Variants of a minibinder against a Chloroflexota glutaredoxin domain-containing protein

The binder covers a largely helical surface on its target, a glutaredoxin domain-containing protein from Chloroflexota. Arginines and lysines lie beside phenylalanine and leucine side chains there, and a neighbouring loop carries a tryptophan. Every structure and binding outcome here is computed, and none comes from an experiment.

Target sequence: MHDPNLYNRQPSKIVVYSVNWCPDCRRAKFFLLRRKITYLEVDIDNDPTAADFVRKLNRGDRTVPMMVFPDGSLLIEPSNDDLVRKFSSS

Starting binder, 92 residues: GYEELFERGLELFKGHPGGATEDEFADMLDAFMEIAFRRFGLSRKQQRIFFKEVLEKEVELVKNMSDDEPFSYEDFKLILKASAAILKKILQ

Modelled complex:
């Protein structure tokens, strides 16, 4: 998958950066899937450019999940409460 | 074996007699999956398949639930049975 906006803070959709086994990533994806919210998933173990992007945004850490939103905001390792707040603000 | 894994998984629900929130349900399922990974020594590819298929079963489970409905013991039992079946298939 190659989308030039997957490496900046202006994606066309919600992007979830994840790895193969990641309980927090599963939780975030389940939250979105249950609510029928469309998102793109990027596996940073198979995309070194995406891994570099994640590290740049997180002071060098490959912390996942990282969620980048079309408005340029991001969530890093969000809790369910963080997700509820993100989607309930108007 | 699989029976012991299933029984250990069911023990996780003991603390939620009135049902579990979405977050609590996810925590229990994550704990169950971690036990399975360690017990059966899944490869990274097997872990990815198991993770993906369990997520699909979770979504299927909730499609007929109300948004605020707590997860019951029967809900957890269903997902554990599906997860064990997926695991058996992966390990064949």
């Amino acid at each position: 998958m190659h989308d030039p906006n997957l490496y900046n803070r202006q994606p066309s959709k919600i992007v979830v950066y994840s790895v193969n086994w990641c309980p927090d990533c599963r939780r975030a994806k389940f939250f979105l899937l249950r609510r029928k919210i469309t998102y793109l998933e990027v596996d940073i173990d198979n995309d070194p450019t995406a891994a570099d992007f994640v590290r740049k945004l997180n002071r060098g850490d490959r912390t996942v999940p990282m969620m980048v939103f079309p408005d340029g905001s991001l969530l890093i390792e969000p809790s369910n409460d963080d997700l509820v707040r993100k989607f309930s603000s108007s | 074996g699989y029976e012991e894994l299933f029984e250990r998984g069911l023990e996780l629900f003991k603390g939620h007699p009135g049902g579990a929130t979405e977050d609590e349900f996810a925590d229990m399922l994550d704990a169950f999956m971690e036990i399975a990974f360690r017990r059966f020594g899944l490869s990274r590819k097997q872990q990815r398949i198991f993770f993906k298929e369990v997520l699909e079963k979770e979504v299927e489970l909730v499609k007929n639930m109300s948004d605020d409905e707590p997860f019951s013991y029967e809900d957890f039992k269903l997902i554990l049975k599906a997860s064990a079946a997926i695991l058996k298939k992966i390990l064949q």

The binder meets this surface mainly through helices 2 and 3. Each design is made from, and compared with, the best so far, called the reference. Target residues are labelled as such, and all others belong to the binder.

1. The design p.Glu22Ser/p.Glu58Asp shortens two glutamates. Glu22, in helix 2, forms salt bridges with target Arg34 and Arg35 and a hydrogen bond to target Asn80. Glu58, in helix 3, pairs with target Arg26, and both lie against target Phe30. Predicted binding is reduced, so the start remains the reference. Neither new side chain can be placed reliably. Lost reach is a plausible cause, but the two effects cannot be separated.

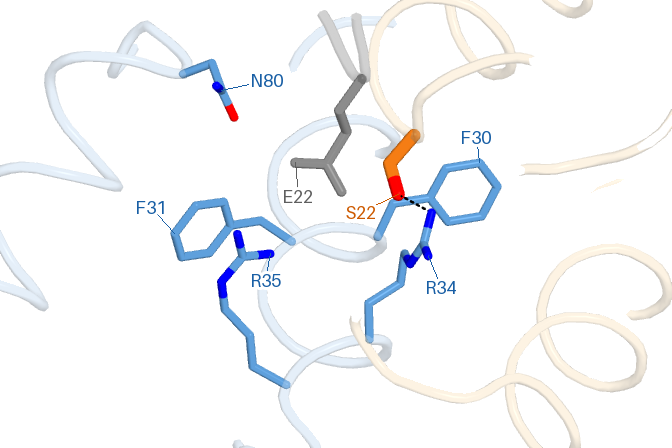
Close-up of p.Glu22Ser, with the old side chain gray, the new one orange, and target Phe30, Arg34, Arg35 and Asn80 blue. Throughout, dashed lines are the polar contacts of just the one model drawn; a bond that most other predictions lack is treated as absent in the text.

2. In helix 2, p.Asp27His replaces an aspartate that pairs with target Arg27. Predicted binding is essentially unchanged, and the reference stays. Histidine rests against the same arginine, while loop residue Asp67 gains a backbone hydrogen bond with target Arg34. The original salt bridge appears replaceable.

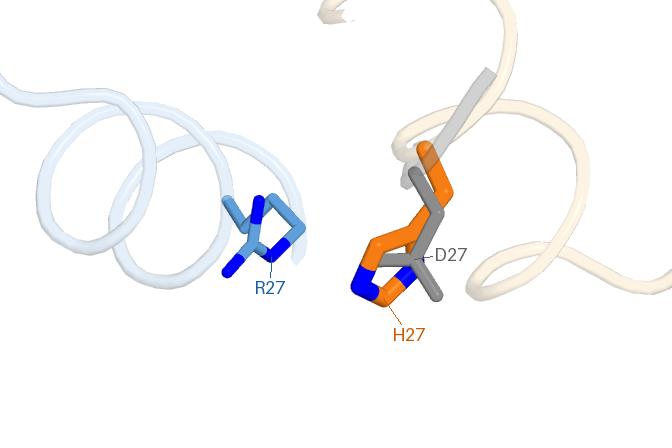
The mutation p.Asp27His beside target Arg27.

3. The mutation p.Leu29Glu puts an acid in helix 2, where leucine touches target Arg26. The design is expected to bind about as well as the reference and is not kept. Glu29 forms a salt bridge with that arginine, but Ala26 loses its backbone hydrogen bond to it, so gains and losses may cancel.

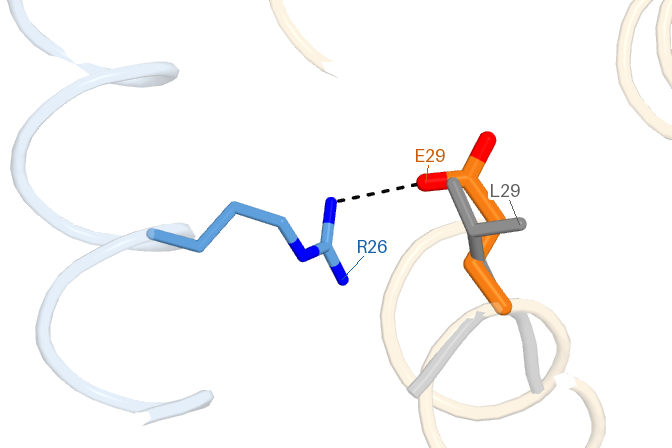
The mutation p.Leu29Glu beside target Arg26.

4. In helix 3, p.Arg48Ala trims an arginine that only grazes target Asn20. Predicted binding is greatly improved, and this design becomes the reference. Ala48 sits against target Asn20, Arg44 reaches target Trp21, and Phe51 meets target Pro23, although Phe37 leaves target Trp21. A small side chain probably lets helix 3 settle against the target loop, and removing a positive charge near a basic surface may also help.

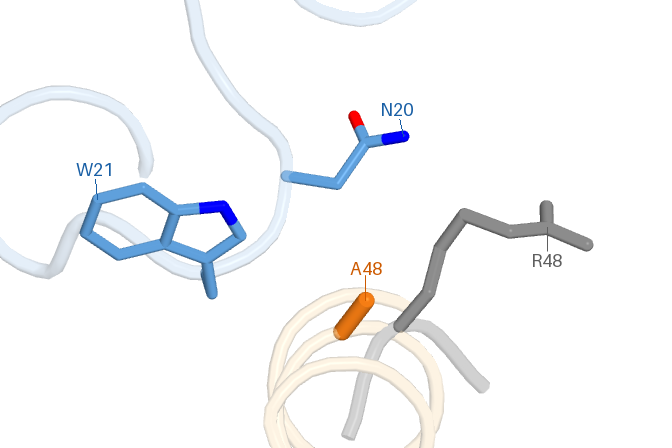
The mutation p.Arg48Ala with target Asn20 and Trp21.

5. The design p.Ala26Trp/p.Ala48Tyr puts aromatic rings in place of alanines that touch target Arg27 (from helix 2) and target Asn20 (from helix 3). It is expected to be a weaker binder and is set aside. Trp26 spreads over target Arg26, Arg27 and Phe30, and Tyr48 still meets target Asn20, but Glu22 loses target Phe30 and Asn80. Either ring could be crowding the interface.

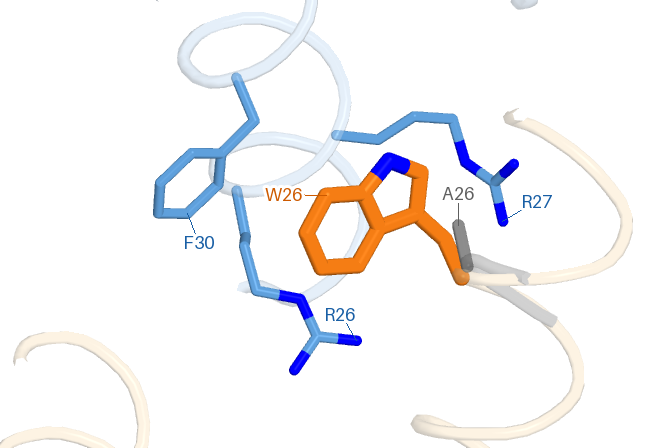
The mutation p.Ala26Trp with target Arg26, Arg27 and Phe30.

6. The mutation p.Asp67Glu lengthens a loop residue that has a backbone hydrogen bond with target Arg34 and leans on target Arg35. Predicted binding is about the same, so Asp67 stays. Glutamate makes the same contacts, which suggests that they depend little on side-chain length.

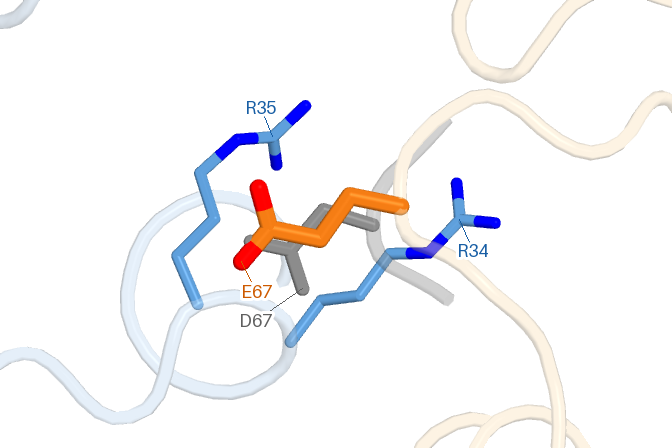
The mutation p.Asp67Glu with target Arg34 and Arg35.

7. With p.Ala48Leu, a branched hydrophobic side chain replaces the methyl group against target Asn20. Predicted binding is sharply reduced, and alanine is retained. The model gives no dependable placement for Leu48. Because leucine is uncharged, the result points to bulk itself as a problem here.

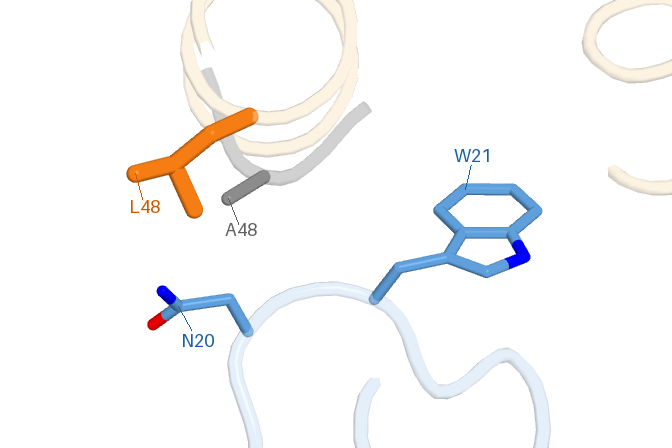
The mutation p.Ala48Leu with target Asn20 and Trp21.

8. The mutation p.Glu58Met neutralizes the helix 3 residue that pairs with target Arg26 and lies on target Phe30. This design is expected to be a much weaker binder and is dropped. Methionine keeps the contact with the ring but cannot form the salt bridge, so nonpolar contact alone seems insufficient.

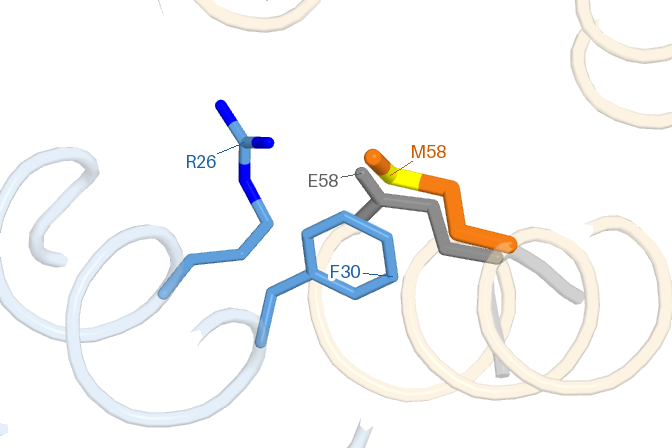
The mutation p.Glu58Met with target Arg26 and Phe30.

9. In helix 3, p.Lys45Arg exchanges one basic residue for another at a position with no lasting target contact. Predicted binding is effectively unchanged, and the reference stands. Arginine also makes no consistent contact, which probably explains the result.

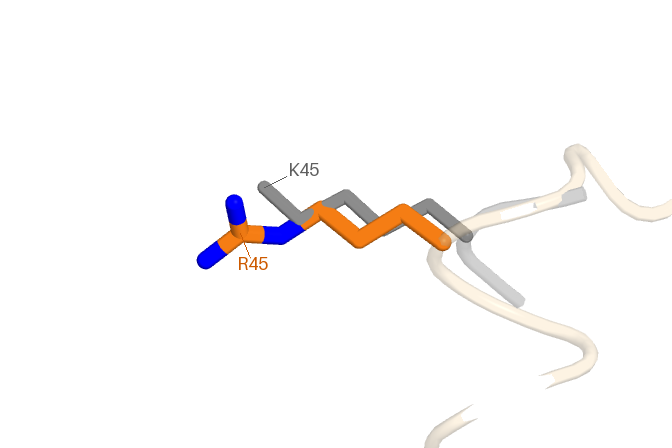
The mutation p.Lys45Arg, with no target residue near enough to draw.

10. The mutation p.Glu22Met removes the carboxylate that engages target Arg34, Arg35 and Asn80. Predicted binding is greatly reduced, so Glu22 stays. Methionine lies against target Phe30 and Phe31, but this hydrophobic contact apparently cannot replace the polar network.

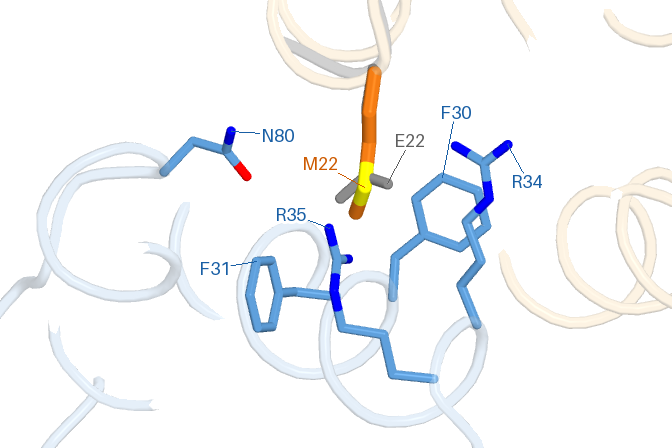
The mutation p.Glu22Met with target Phe30, Phe31, Arg34, Arg35 and Asn80.

11. With p.Glu58Trp, a large ring replaces the acid that contacts target Arg26 and Phe30. A much weaker binder is expected, and the reference is kept. The position of Trp58 is uncertain. As with methionine, loss of the charge is a likely cause, perhaps compounded by size.

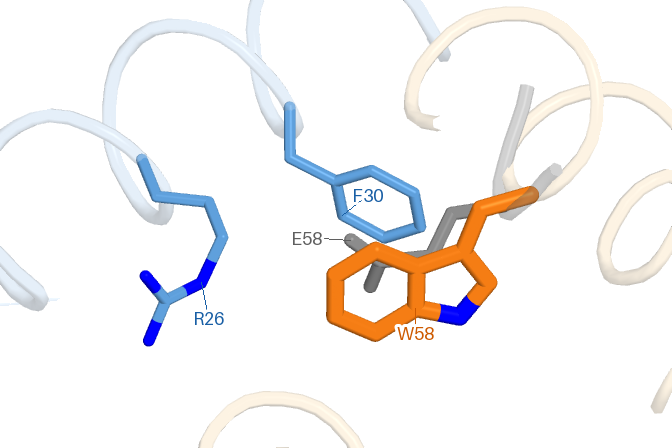
The mutation p.Glu58Trp with target Arg26 and Phe30.

12. The design p.Ala26Met/p.Met33Asp alters helix 2, where Ala26 touches target Arg27 and Met33 touches target Arg26. Predicted binding is improved, and both mutations pass into the new reference. Met26 extends across target Arg26, Arg27 and Phe30, while Asp33 forms a salt bridge with target Arg26. That arginine gains Phe51 as a neighbour and loses Leu29 and Leu55. Broader packing and better charge matching may both contribute, but neither mutation is tested alone.

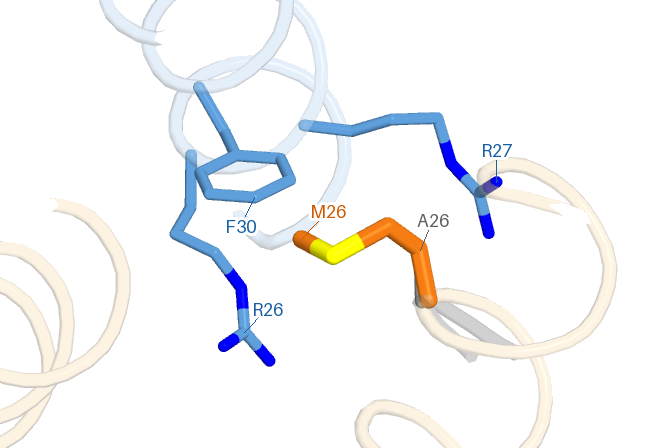
The mutation p.Ala26Met with target Arg26, Arg27 and Phe30.

13. The mutation p.Glu22Asn puts a shorter, neutral amide in place of the acid held by target Arg34, Arg35 and Asn80. Predicted binding is strongly reduced, and the mutation is discarded. Asn22 touches only target Phe30, and Leu55 loses target Lys29 and Phe30. Polarity without glutamate's charge and reach appears inadequate.

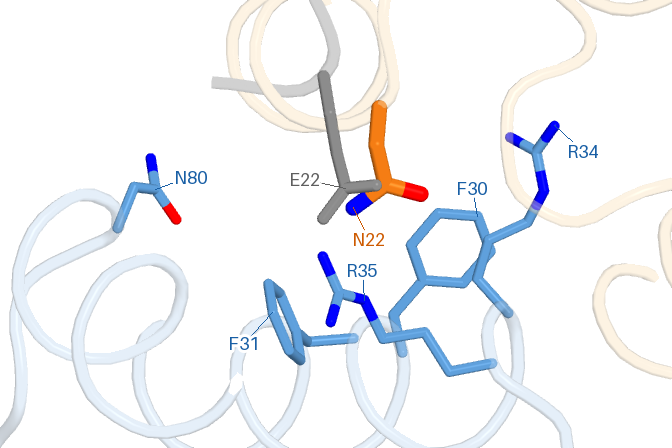
The mutation p.Glu22Asn with target Phe30, Arg34, Arg35 and Asn80.

14. The design p.Met26Val/p.Arg44Trp changes the methionine spanning target Arg26, Arg27 and Phe30, and the helix 3 arginine resting on target Trp21. It is expected to be a far weaker binder and is not carried forward. Both new residues keep those partners, but Asp23 and Asp30 lose polar links to target Arg27, and Ala48 leaves target Asn20. Valine's low helix propensity or tryptophan's bulk could be shifting the fit.

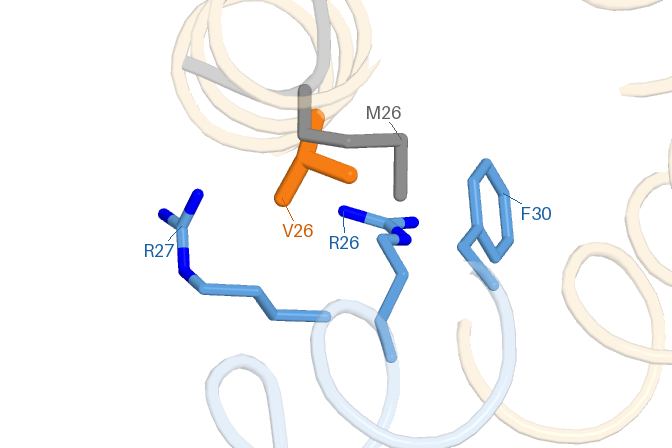
The mutation p.Met26Val with target Arg26, Arg27 and Phe30.

15. In p.Arg44Leu/p.Ala48Trp, the helix 3 residues touching target Trp21 and Asn20, respectively, change together. Predicted binding is greatly reduced, and the reference holds. Leu44 has no stable partner, Trp48 still meets target Asn20, and Leu55 loses target Lys29 and Leu33. This fits a size limit at position 48, although losing Arg44 may also matter.

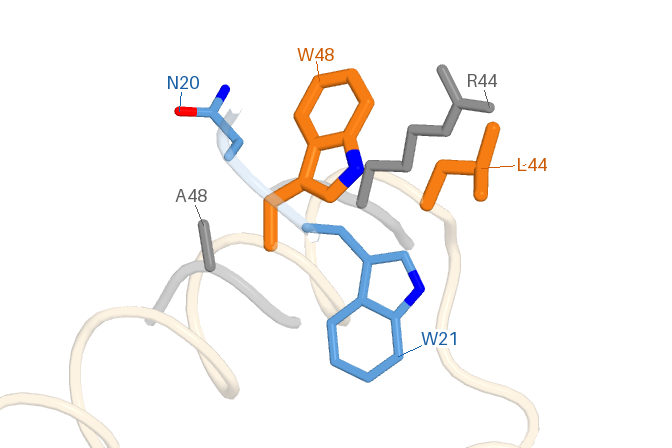
The design p.Arg44Leu/p.Ala48Trp with target Asn20 and Trp21.

16. The design p.Phe51Glu/p.Val62Ile alters helix 3, where Phe51 lies against target Trp21, Pro23 and Arg26, and Val62 against target Phe30 and Arg34. It is expected to be a much weaker binder, and neither mutation is kept. Glu51 still touches target Trp21, hydrogen-bonds to its backbone and pairs with target Lys29. Ile62 adds target Leu33, while Leu55 and Val59 lose packing. The new polar contacts may not repay the loss of the aromatic ring, but isoleucine could share the responsibility.

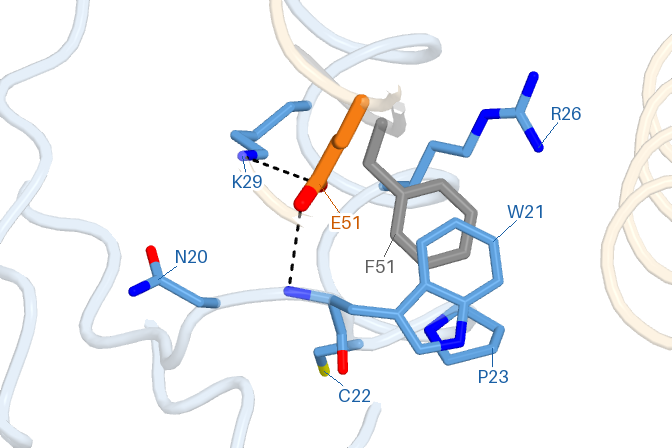
The mutation p.Phe51Glu with target Trp21, Pro23, Arg26 and Lys29.

The best of the series is design 12, which carries p.Ala26Met/p.Met33Asp/p.Arg48Ala relative to the start. It is expected to be a much stronger binder than the start, and its interface is modelled with confidence.

Final sequence: GYEELFERGLELFKGHPGGATEDEFMDMLDAFDEIAFRRFGLSRKQQAIFFKEVLEKEVELVKNMSDDEPFSYEDFKLILKASAAILKKILQ

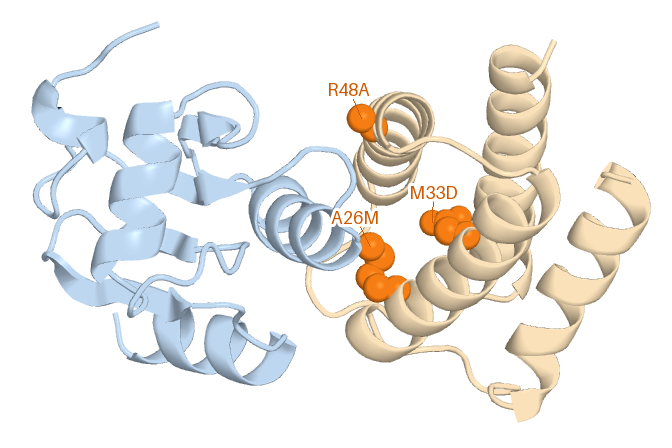
The whole final complex, with the target pale blue, the binder pale orange, and side chains that differ from the start as orange spheres.

The predictions favor a binder that sets acids against the target's arginines and packs nonpolar side chains between them. The clearest preferences are for glutamate at position 22, facing target Arg34, Arg35 and Asn80, and at position 58, facing target Arg26, along with a small residue, alanine, at position 48 beside target Asn20. Met26 and Asp33 are favored as a pair. In the model, Arg44 and Phe51 cover target Trp21, while Leu55, Val59 and Val62 cover the patch around target Phe30 and Leu33, although no design isolates their contributions.

The predictions argue against neutral replacements at positions 22 and 58, against bulk at position 48 and, less certainly, against giving up the ring at position 51. The substitutions tried at positions 27, 29, 45 and 67 make little difference. An added salt bridge does not by itself ensure better predicted binding, which also seems to depend on preserving the contacts around it.